# Side-chain swaps in a nanobody against a Chloroflexota single-stranded DNA-binding protein

A tryptophan on a helix is the landmark of this site on the target, a single-stranded DNA-binding protein from Chloroflexota. Around it lie hydrophobic and charged helical residues, a strand and a loop. All structures and binding effects described here are computed, and however plausible, none has been measured.

Target sequence: MSWNNDCRFIGNITHPPHFQRVGESRLPFLRLYLAVDDGREHTAYVRVVAYGDVALLTYPYLQAGSKIMVQARYRQRRRHDRNEKVHEFVADHIVFIDKIDWERGDAARARLQAAQEVSLAGGL

Starting nanobody (VHH): QVQLVESGGALVQPGGSLRLSCAASGFTSNYRVFRWYRQAPGKEREWVAGMFSNNLNSSYEDSVKGRFTISRDDARNTVYLQMNSLKPEDTAVYYCNVESSRFYWGQGTQVTVSS

Predicted structure:
Amino acid sequence: MSWNNDCRFIGNITHPPHFQRVGESRLPFLRLYLAVDDGREHTAYVRVVAYGDVALLTYPYLQAGSKIMVQARYRQRRRHDRNEKVHEFVADHIVFIDKIDWERGDAARARLQAAQEVSLAGGL
Amino acid sequence: QVQLVESGGALVQPGGSLRLSCAASGFTSNYRVFRWYRQAPGKEREWVAGMFSNNLNSSYEDSVKGRFTISRDDARNTVYLQMNSLKPEDTAVYYCNVESSRFYWGQGTQVTVSS
């Protein structure tokens, strides 16, 4: 992580996490919205994305309401469909603050793995 | 090439202790999930313990809580299962499981707690 682009947030996930595989490489992609206390009697809502193993390994254990810490890099990108900048944070680390519900998460991970295996078997 | 090698399984008396090791090599990512499973004769494989590589939290199956501890040594790429106060019902083949982009399994190490 670059010393000049390093952001940290602690907050609660507000919406069900979004997971998908993107591109020809089928790269895991995760999107979260995080409610963060901004210290001025207001809540900031932060869009967080993650890729690869960070996305794949954390997604099954995340849900709306989960309290997490994110260590991220800030990024701007242009959306082609709306011709506007999108401000986002790309997470390098997601740390669970709340106790992890391993039973629920492992079941969700198993479902995700089963869906991947069906896709590979059928995607010849 | 990813390899996992378990070791430390032995025959022990009830009340004894063992430490299992799982040496991991060939991983290109430091973001991993570590799990121990066990399979007793005639039973399905069951989850024993788990932890994330970037998190201090560990979790345990109810029957081993307070007796077993999962830990890791990142410098040696090794995951441990410390097993104390062993009981005959802990007799099983113990498997190391590491998840990165897919699941990797060791070959298993036999733990026998004989009365």
């Amino acid at each position: 992580m670059s010393w000049n682009n390093d952001c940290r947030f602690i907050g609660n996930i507000t919406h069900p996490p979004h997971f998908q595989r993107v591109g020809e490489s089928r790269l895991p992609f995760l999107r979260l919205y995080l409610a963060v206390d901004d210290g001025r009697e207001h809540t900031a809502y932060v869009r967080v994305v993650a890729y690869g193993d960070v996305a794949l390994l954390t997604y099954p254990y995340l849900q709306a309401g989960s309290k997490i810490m994110v260590q991220a890099r800030y990024r701007q990108r242009r959306r082609h469909d709306r011709n506007e900048k999108v401000h986002e944070f790309v997470a390098d680390h997601i740390v669970f603050i709340d106790k992890i519900d391993w039973e629920r998460g492992d079941a969700a991970r198993a479902r995700l793995q089963a869906a991947q295996e069906v896709s590979l078997a059928g995607g010849l | 090439q990813v390899q996992l090698v378990e070791s430390g399984g032995a025959l022990v008396q009830p009340g004894g202790s063992l430490r299992l090791s799982c040496a991991a090599s060939g991983f290109t990512s430091n973001y991993r999930v570590f799990r121990w499973y066990r399979q007793a004769p005639g039973k399905e494989r069951e989850w024993v313990a788990g932890m994330f590589s970037n998190n201090l939290n560990s979790s345990y199956e109810d029957s081993v809580k307070g007796r077993f501890t999962i830990s890791r040594d990142d410098a040696r790429n090794t995951v441990y299962l410390q097993m104390n106060s062993l009981k005959p019902e802990d007799t099983a083949v113990y498997y190391c499981n590491v998840e990165s982009s897919r699941f990797y399994w060791g070959q298993g190490t036999q733990v026998t707690v004989s009365s």

Numbering is sequential along each chain and follows no antibody scheme. At the start, that tryptophan, target W102, meets binder V33, W47, F52 and S59. Each variant is made from the template, the best binder so far, and its swaps carry forward only if it becomes the new template.

## 1. Y31T/F52H

In CDR1, binder Y31 rests on target V54, L57 and T58 and hydrogen-bonds to the I94 backbone. In CDR2, binder F52 lies against target L57, Y61, F96, I100 and W102. The swaps are predicted to strengthen binding greatly, and the variant becomes the template.

T31 sits against target D53 and L57. H52 keeps the aromatic neighbours and hydrogen-bonds to the target L57 backbone, while binder N54 gains a backbone-to-backbone bond with target F96. The smaller residues may let CDR2 settle against the strand, though their contributions cannot be separated.

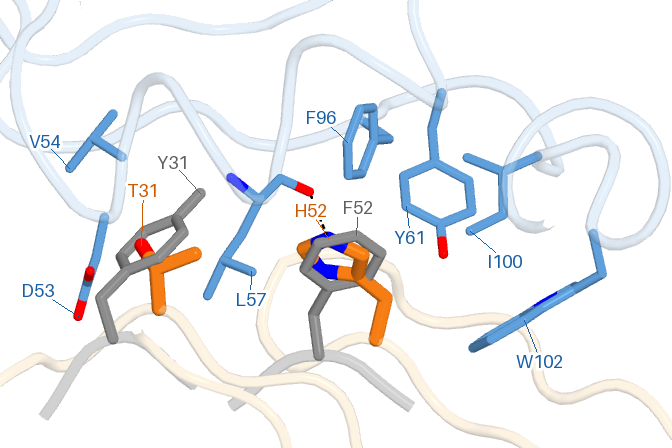
Y31T/F52H near target D53, L57, Y61, F96 and W102, with old side chains gray, new ones orange and target residues blue. Throughout, dashed lines are the polar contacts of just the one model drawn; the discussion ignores those that don't recur across predictions.

## 2. T31V/G50L

Binder T31 contacts target D53 and L57, while G50 in CDR2 only grazes target W102. This variant comes out far behind in the prediction, with no reliable placement on the target. Valine removes a hydroxyl beside an aspartate and leucine may crowd the tryptophan, so either could be responsible.

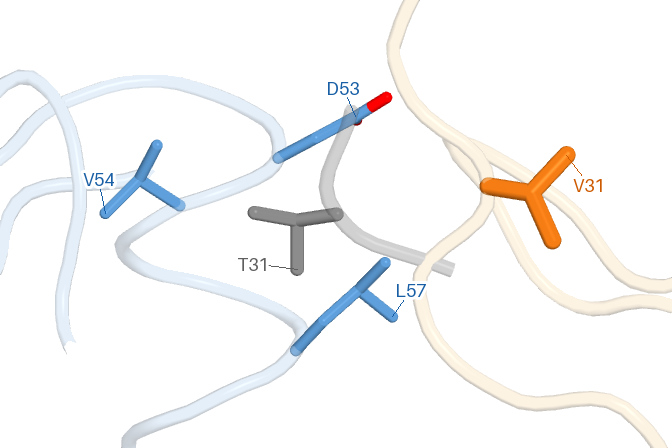
T31V laid onto the template's pose, with target D53, V54 and L57.

## 3. S29E/G50V

S29 in CDR1 hydrogen-bonds to target D53, and binder G50 lies at the edge of target W102. The pair is predicted to be strongly deleterious.

E29 touches the aspartate without bonding, bringing like charges together. V50 reaches the tryptophan, but binder R35 loses its bonds to target Y61 and D106. Repulsion and crowding are both plausible causes.

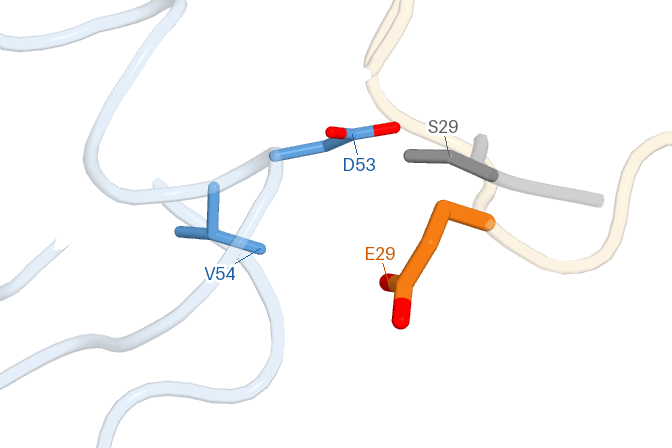
S29E beside target D53 and V54.

## 4. S29Y/R32Y

Tyrosines replace two CDR1 residues: S29, bonded to target D53, and R32, which brushes target L57. The change is predicted to weaken binding. Neither ring makes much contact, so the serine's bond appears to be lost without compensation. Binder N55 and N57 also release target D98 and K99, respectively.

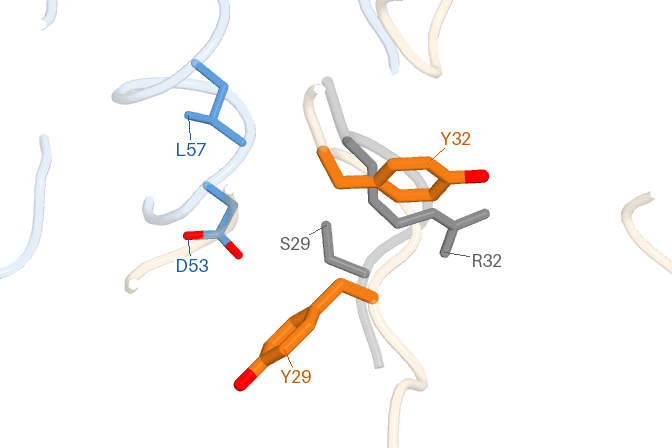
S29Y/R32Y with target D53 and L57.

## 5. N54I/S59V

In CDR2, N54 hydrogen-bonds to the target backbone at I94 and F96, and binder S59 rests on target W102. The prediction puts this variant far behind.

I54 contacts target T58, I94 and F96 and keeps the backbone pairing, but loses the I94 bond. V59 stays on the tryptophan. Hydrophobic contact may be a poor substitute for satisfying a polar backbone group.

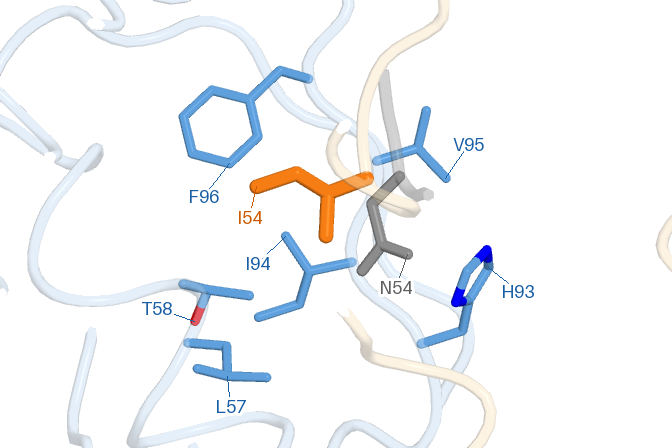
N54I with target T58 and strand residues H93 to F96.

## 6. R35M/N55F

R35 in CDR1 forms a salt bridge with target D106 and a hydrogen bond with Y61. N55 in CDR2 bonds to the target backbone at F96 and D98. Replacing both is predicted to weaken binding sharply, and no dependable binding mode emerges. The lost charge or the added bulk beside the target loop could explain this.

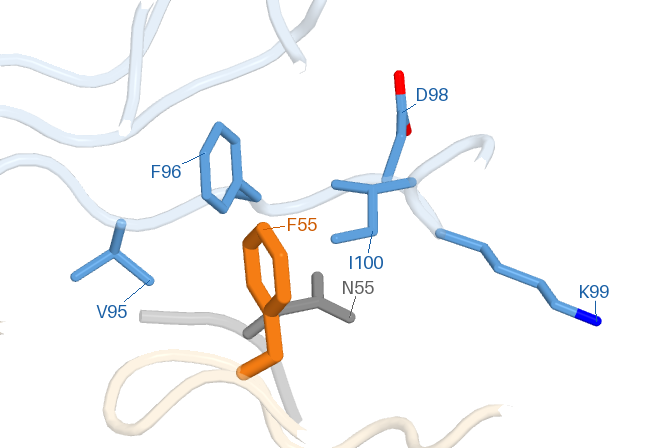
N55F overlaid on the template's pose, near target F96, D98 and I100.

## 7. S100T/F103S

In CDR3, S100 lightly touches target D53, L56 and L57, while binder F103 leans on target R109. The predicted effect is strongly deleterious.

The T100 backbone bonds to target R109, and S103 has no lasting partner. Losing the ring may matter, or the branched threonine may reshape CDR3, but the contacts do not explain so large a loss.

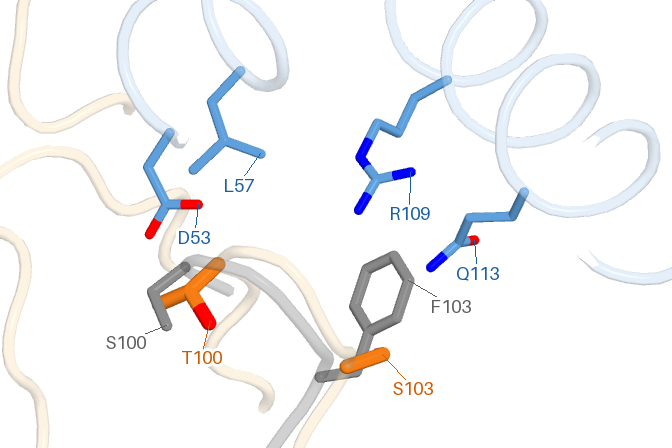
S100T/F103S with target D53, L57, R109 and Q113.

## 8. M51W/N55L

M51 in CDR2 hardly reaches target W102, whereas binder N55 bonds to the target backbone and contacts F96 and I100. The variant falls far behind in the prediction and has no well-defined pose. Leucine may fit poorly against the target loop, or the large tryptophan may distort CDR2.

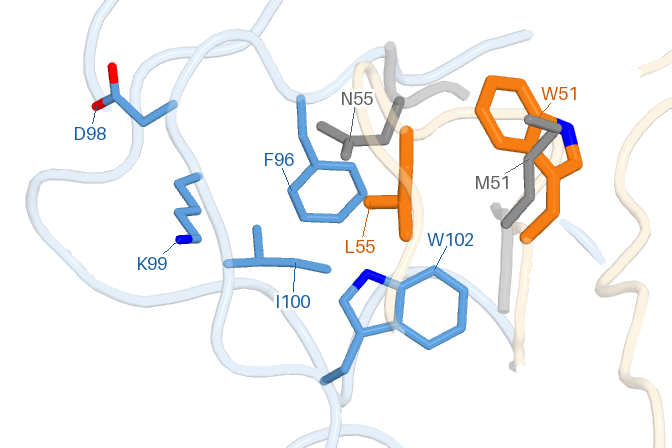
M51W/N55L with target F96, D98, I100 and W102.

## 9. N54M/F103W

Binder N54 bonds to the target strand, and binder F103 lies on target R109. These swaps are predicted to weaken binding.

M54 runs along target I94, V95 and F96, keeping the backbone pairing but losing the I94 bond. W103 only skims the arginine. Extra nonpolar surface again seems not to repay the lost interactions.

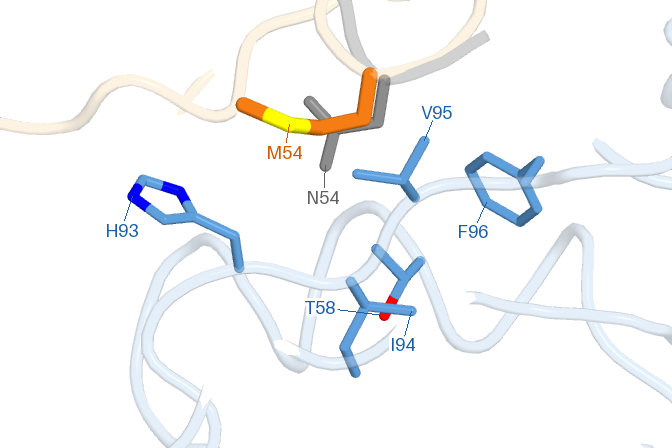
N54M alongside target I94, V95 and F96.

## 10. N54Y/S59W

Large aromatics replace binder N54, on the target strand, and binder S59, on target W102. In the prediction, the variant comes out far behind. It cannot be placed with confidence, perhaps because one or both rings are too large for positions already close to the target.

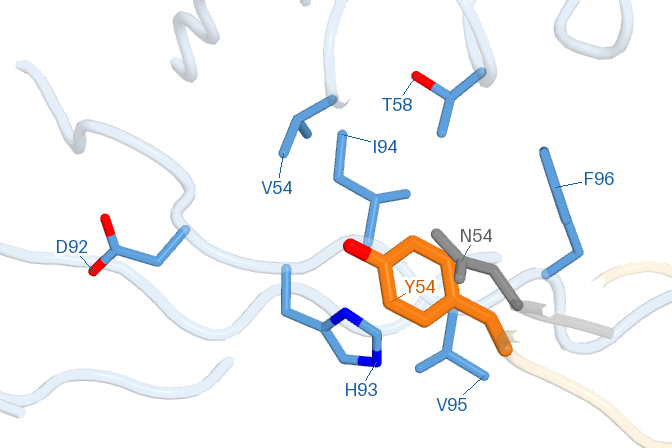
N54Y superimposed on the template's pose, near target T58, I94 and F96.

## 11. R35Y/S101Y

Binder R35 engages target Y61 and D106, while S101 in CDR3 grazes target D53, L56 and R109. The tyrosines are predicted to be highly deleterious, and the pose becomes uncertain. Like methionine, tyrosine at binder position 35 cannot form the salt bridge, which suggests a shared cause.

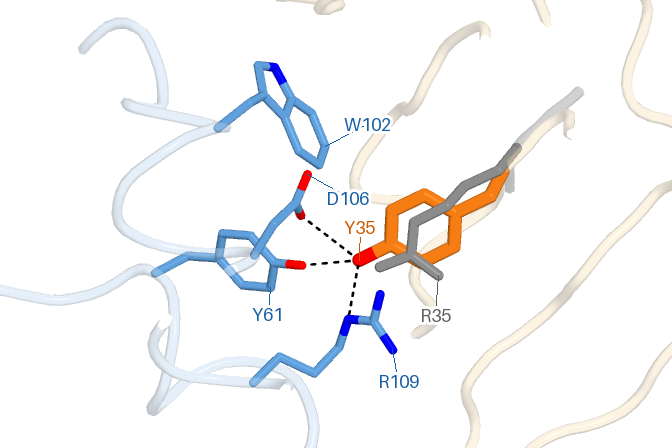
R35Y with target Y61, W102, D106 and R109.

## 12. T31I/N54E

Binder T31 sits against target D53 and L57, and binder N54 bonds to the target I94 backbone. The swaps are predicted to weaken binding greatly, leaving no convincing pose. Glutamate cannot donate a hydrogen bond as asparagine does, and isoleucine adds nonpolar bulk beside an aspartate; both may contribute.

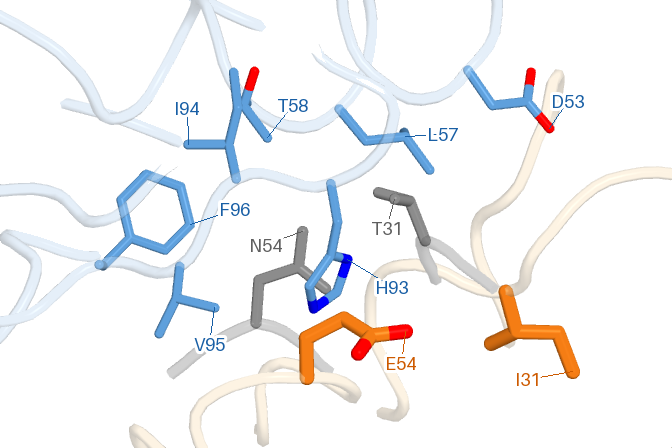
T31I/N54E laid onto the template's pose, with target D53, L57, I94 and F96.

## 13. S29T/V33I

Within CDR1, S29 bonds to target D53 and V33 touches target W102. The pair is predicted to be neutral, so the template stays.

T29 preserves the hydrogen bond and I33 adds contact with target Y61, while binder F103 leaves target R109. Keeping a hydroxyl and a branched hydrophobic side chain probably explains the tolerance.

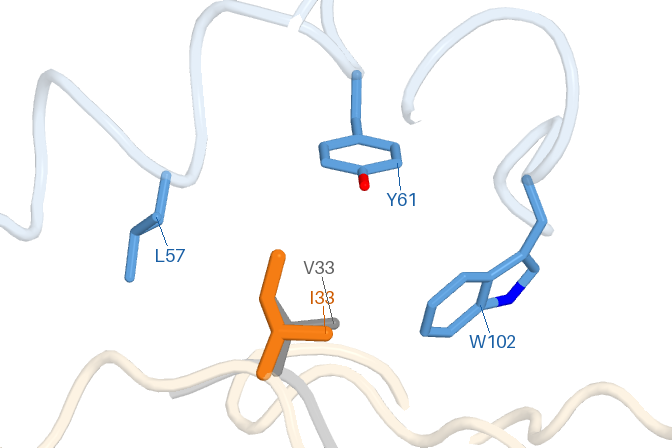
V33I with target L57, Y61 and W102.

## 14. N55G/L56W

Binder N55 bonds to the target backbone at F96 and D98, while its CDR2 neighbour L56 has no stable target contact. This variant comes out far ahead in the prediction and becomes the template.

G55 gives up those bonds, but W56 bonds to the target I97 backbone and lies against K99. Binder N57 gains hydrogen bonds to target I100 and W102. Glycine's flexibility may let CDR2 follow the target loop while the indole covers the lysine's aliphatic stem. The gain comes although binder R35 loses its bond to target Y61, and binder F103 its contact with target R109.

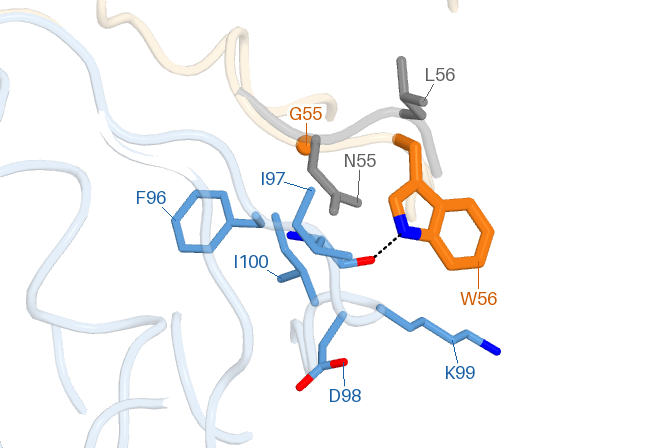
N55G/L56W along target F96 to I100.

## 15. T31I/N54I

Binder T31 now contacts target D53, V54 and L57, and binder N54 retains its strand bonds. Two isoleucines are predicted to be deleterious.

The nanobody adopts a different pose, with I31 disengaged and I54 among target L57, Y61, F96, I100 and W102. Without its amide, binder position 54 may be drawn to this hydrophobic patch at the expense of the strand pairing.

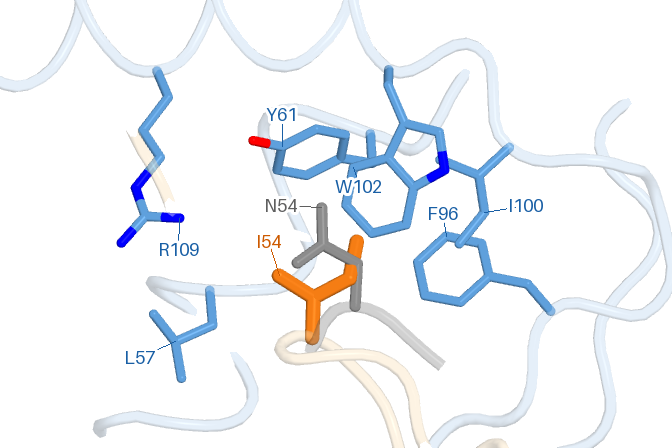
N54I near target L57, Y61, F96 and W102, with the template laid onto the new pose.

## 16. N54W/N57V

Binder N54 holds the target strand, while binder N57 contacts target K99 and bonds to I100 and W102. Swapping both is predicted to weaken binding severely. No trustworthy pose results, plausibly because CDR2 loses two compact amides suited to the target's backbone.

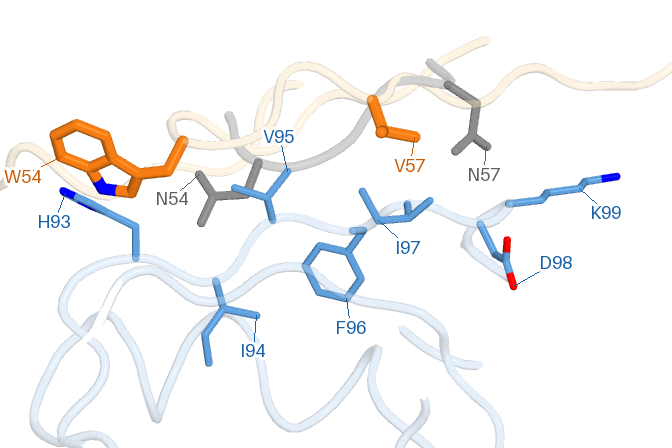
N54W/N57V beside target H93 to K99.

## 17. W56I/N57P

Binder W56 and N57 bond to the target backbone at I97 and I100, respectively, and both touch target K99. The variant lands far behind in the prediction, with its placement unresolved. Neither new side chain can hydrogen-bond, and proline also restricts the backbone, which probably spoils the fit to the loop.

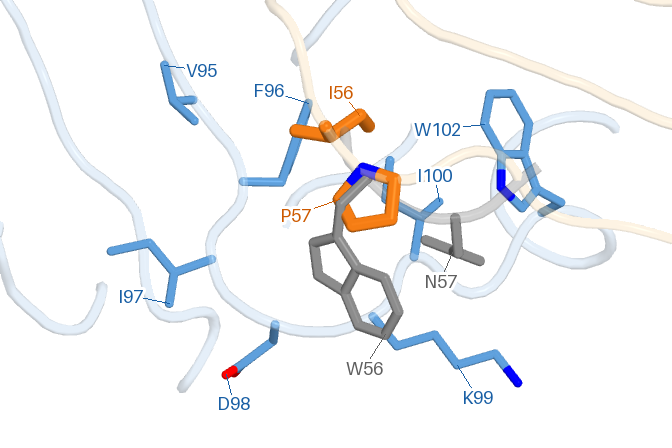
W56I/N57P with target I97, K99, I100 and W102.

## 18. G50S/S59N

In CDR2, G50 scarcely meets target W102, while binder S59 rests against it. The swaps are predicted to be beneficial, making this the new template.

S50 and N59 both contact the tryptophan, and binder W56 adds contact with target D98. Modest polar additions may fill space around the indole without crowding it, though neither swap is tested alone.

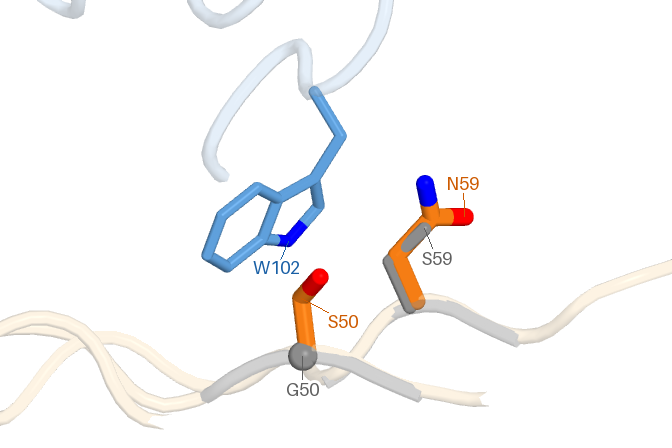
G50S/S59N around target W102.

## 19. T31I/N54K

Binder T31 lies against target D53, V54 and L57, and binder N54 bonds to target I94 and F96. This pair is predicted to weaken binding greatly. The pose changes and neither new residue keeps a steady contact, suggesting that one or both fit poorly in the earlier arrangement.

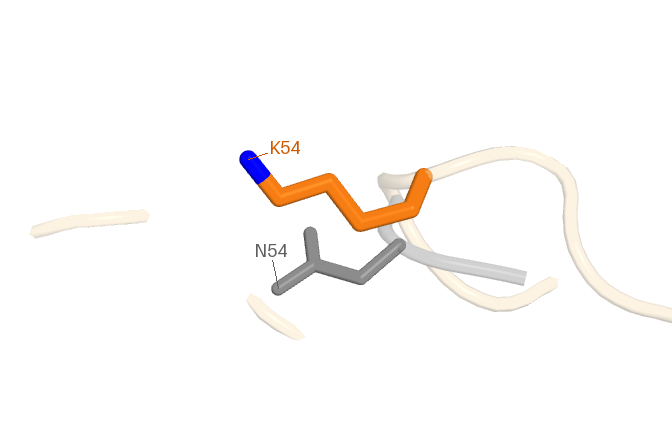
N54K, with the template laid onto the new pose and no target residue close enough to draw.

## What the predictions favor

The best design is variant 18, which carries Y31T/G50S/F52H/N55G/L56W/S59N. It comes out far ahead of the starting nanobody in the prediction, with a confidently modelled interface.

Final sequence: QVQLVESGGALVQPGGSLRLSCAASGFTSNTRVFRWYRQAPGKEREWVASMHSNGWNSNYEDSVKGRFTISRDDARNTVYLQMNSLKPEDTAVYYCNVESSRFYWGQGTQVTVSS

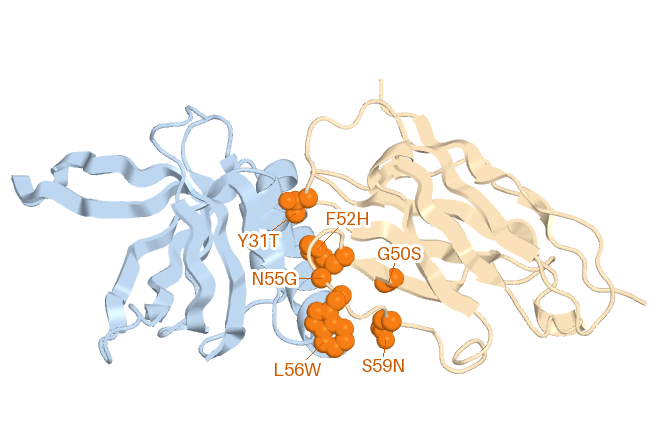
The final complex, with the target pale blue, the binder pale orange and side chains that differ from the start as orange spheres.

The predictions favor an interface carried by a CDR2 that hydrogen-bonds to the target's backbone. Binder H52 bonds to target L57, N54 to target I94 and F96, W56 to target I97, and N57 to target I100, with glycine at binder position 55. Around target W102, they favor compact binder residues: serine at 50, asparagine at 59 and valine or isoleucine at 33.

On the flanks, the favored binder has small hydroxyl side chains at 29 and 31 near target D53, which binder S100 and S101 also hydrogen-bond. Charges are matched, with binder R35 facing target D106 and binder E99 facing target R109.

The predictions disfavor every tested replacement of binder N54, N57 and R35, as well as valine or isoleucine at 31, glutamate or tyrosine at 29, and hydrophobic bulk at 50, 55 or 59. Because all swaps come in pairs, these preferences for single positions remain inferences. Together they favor keeping polar partners for the target's backbone and adding a large side chain where, as at binder position 56, it can reach new surface and form a hydrogen bond of its own.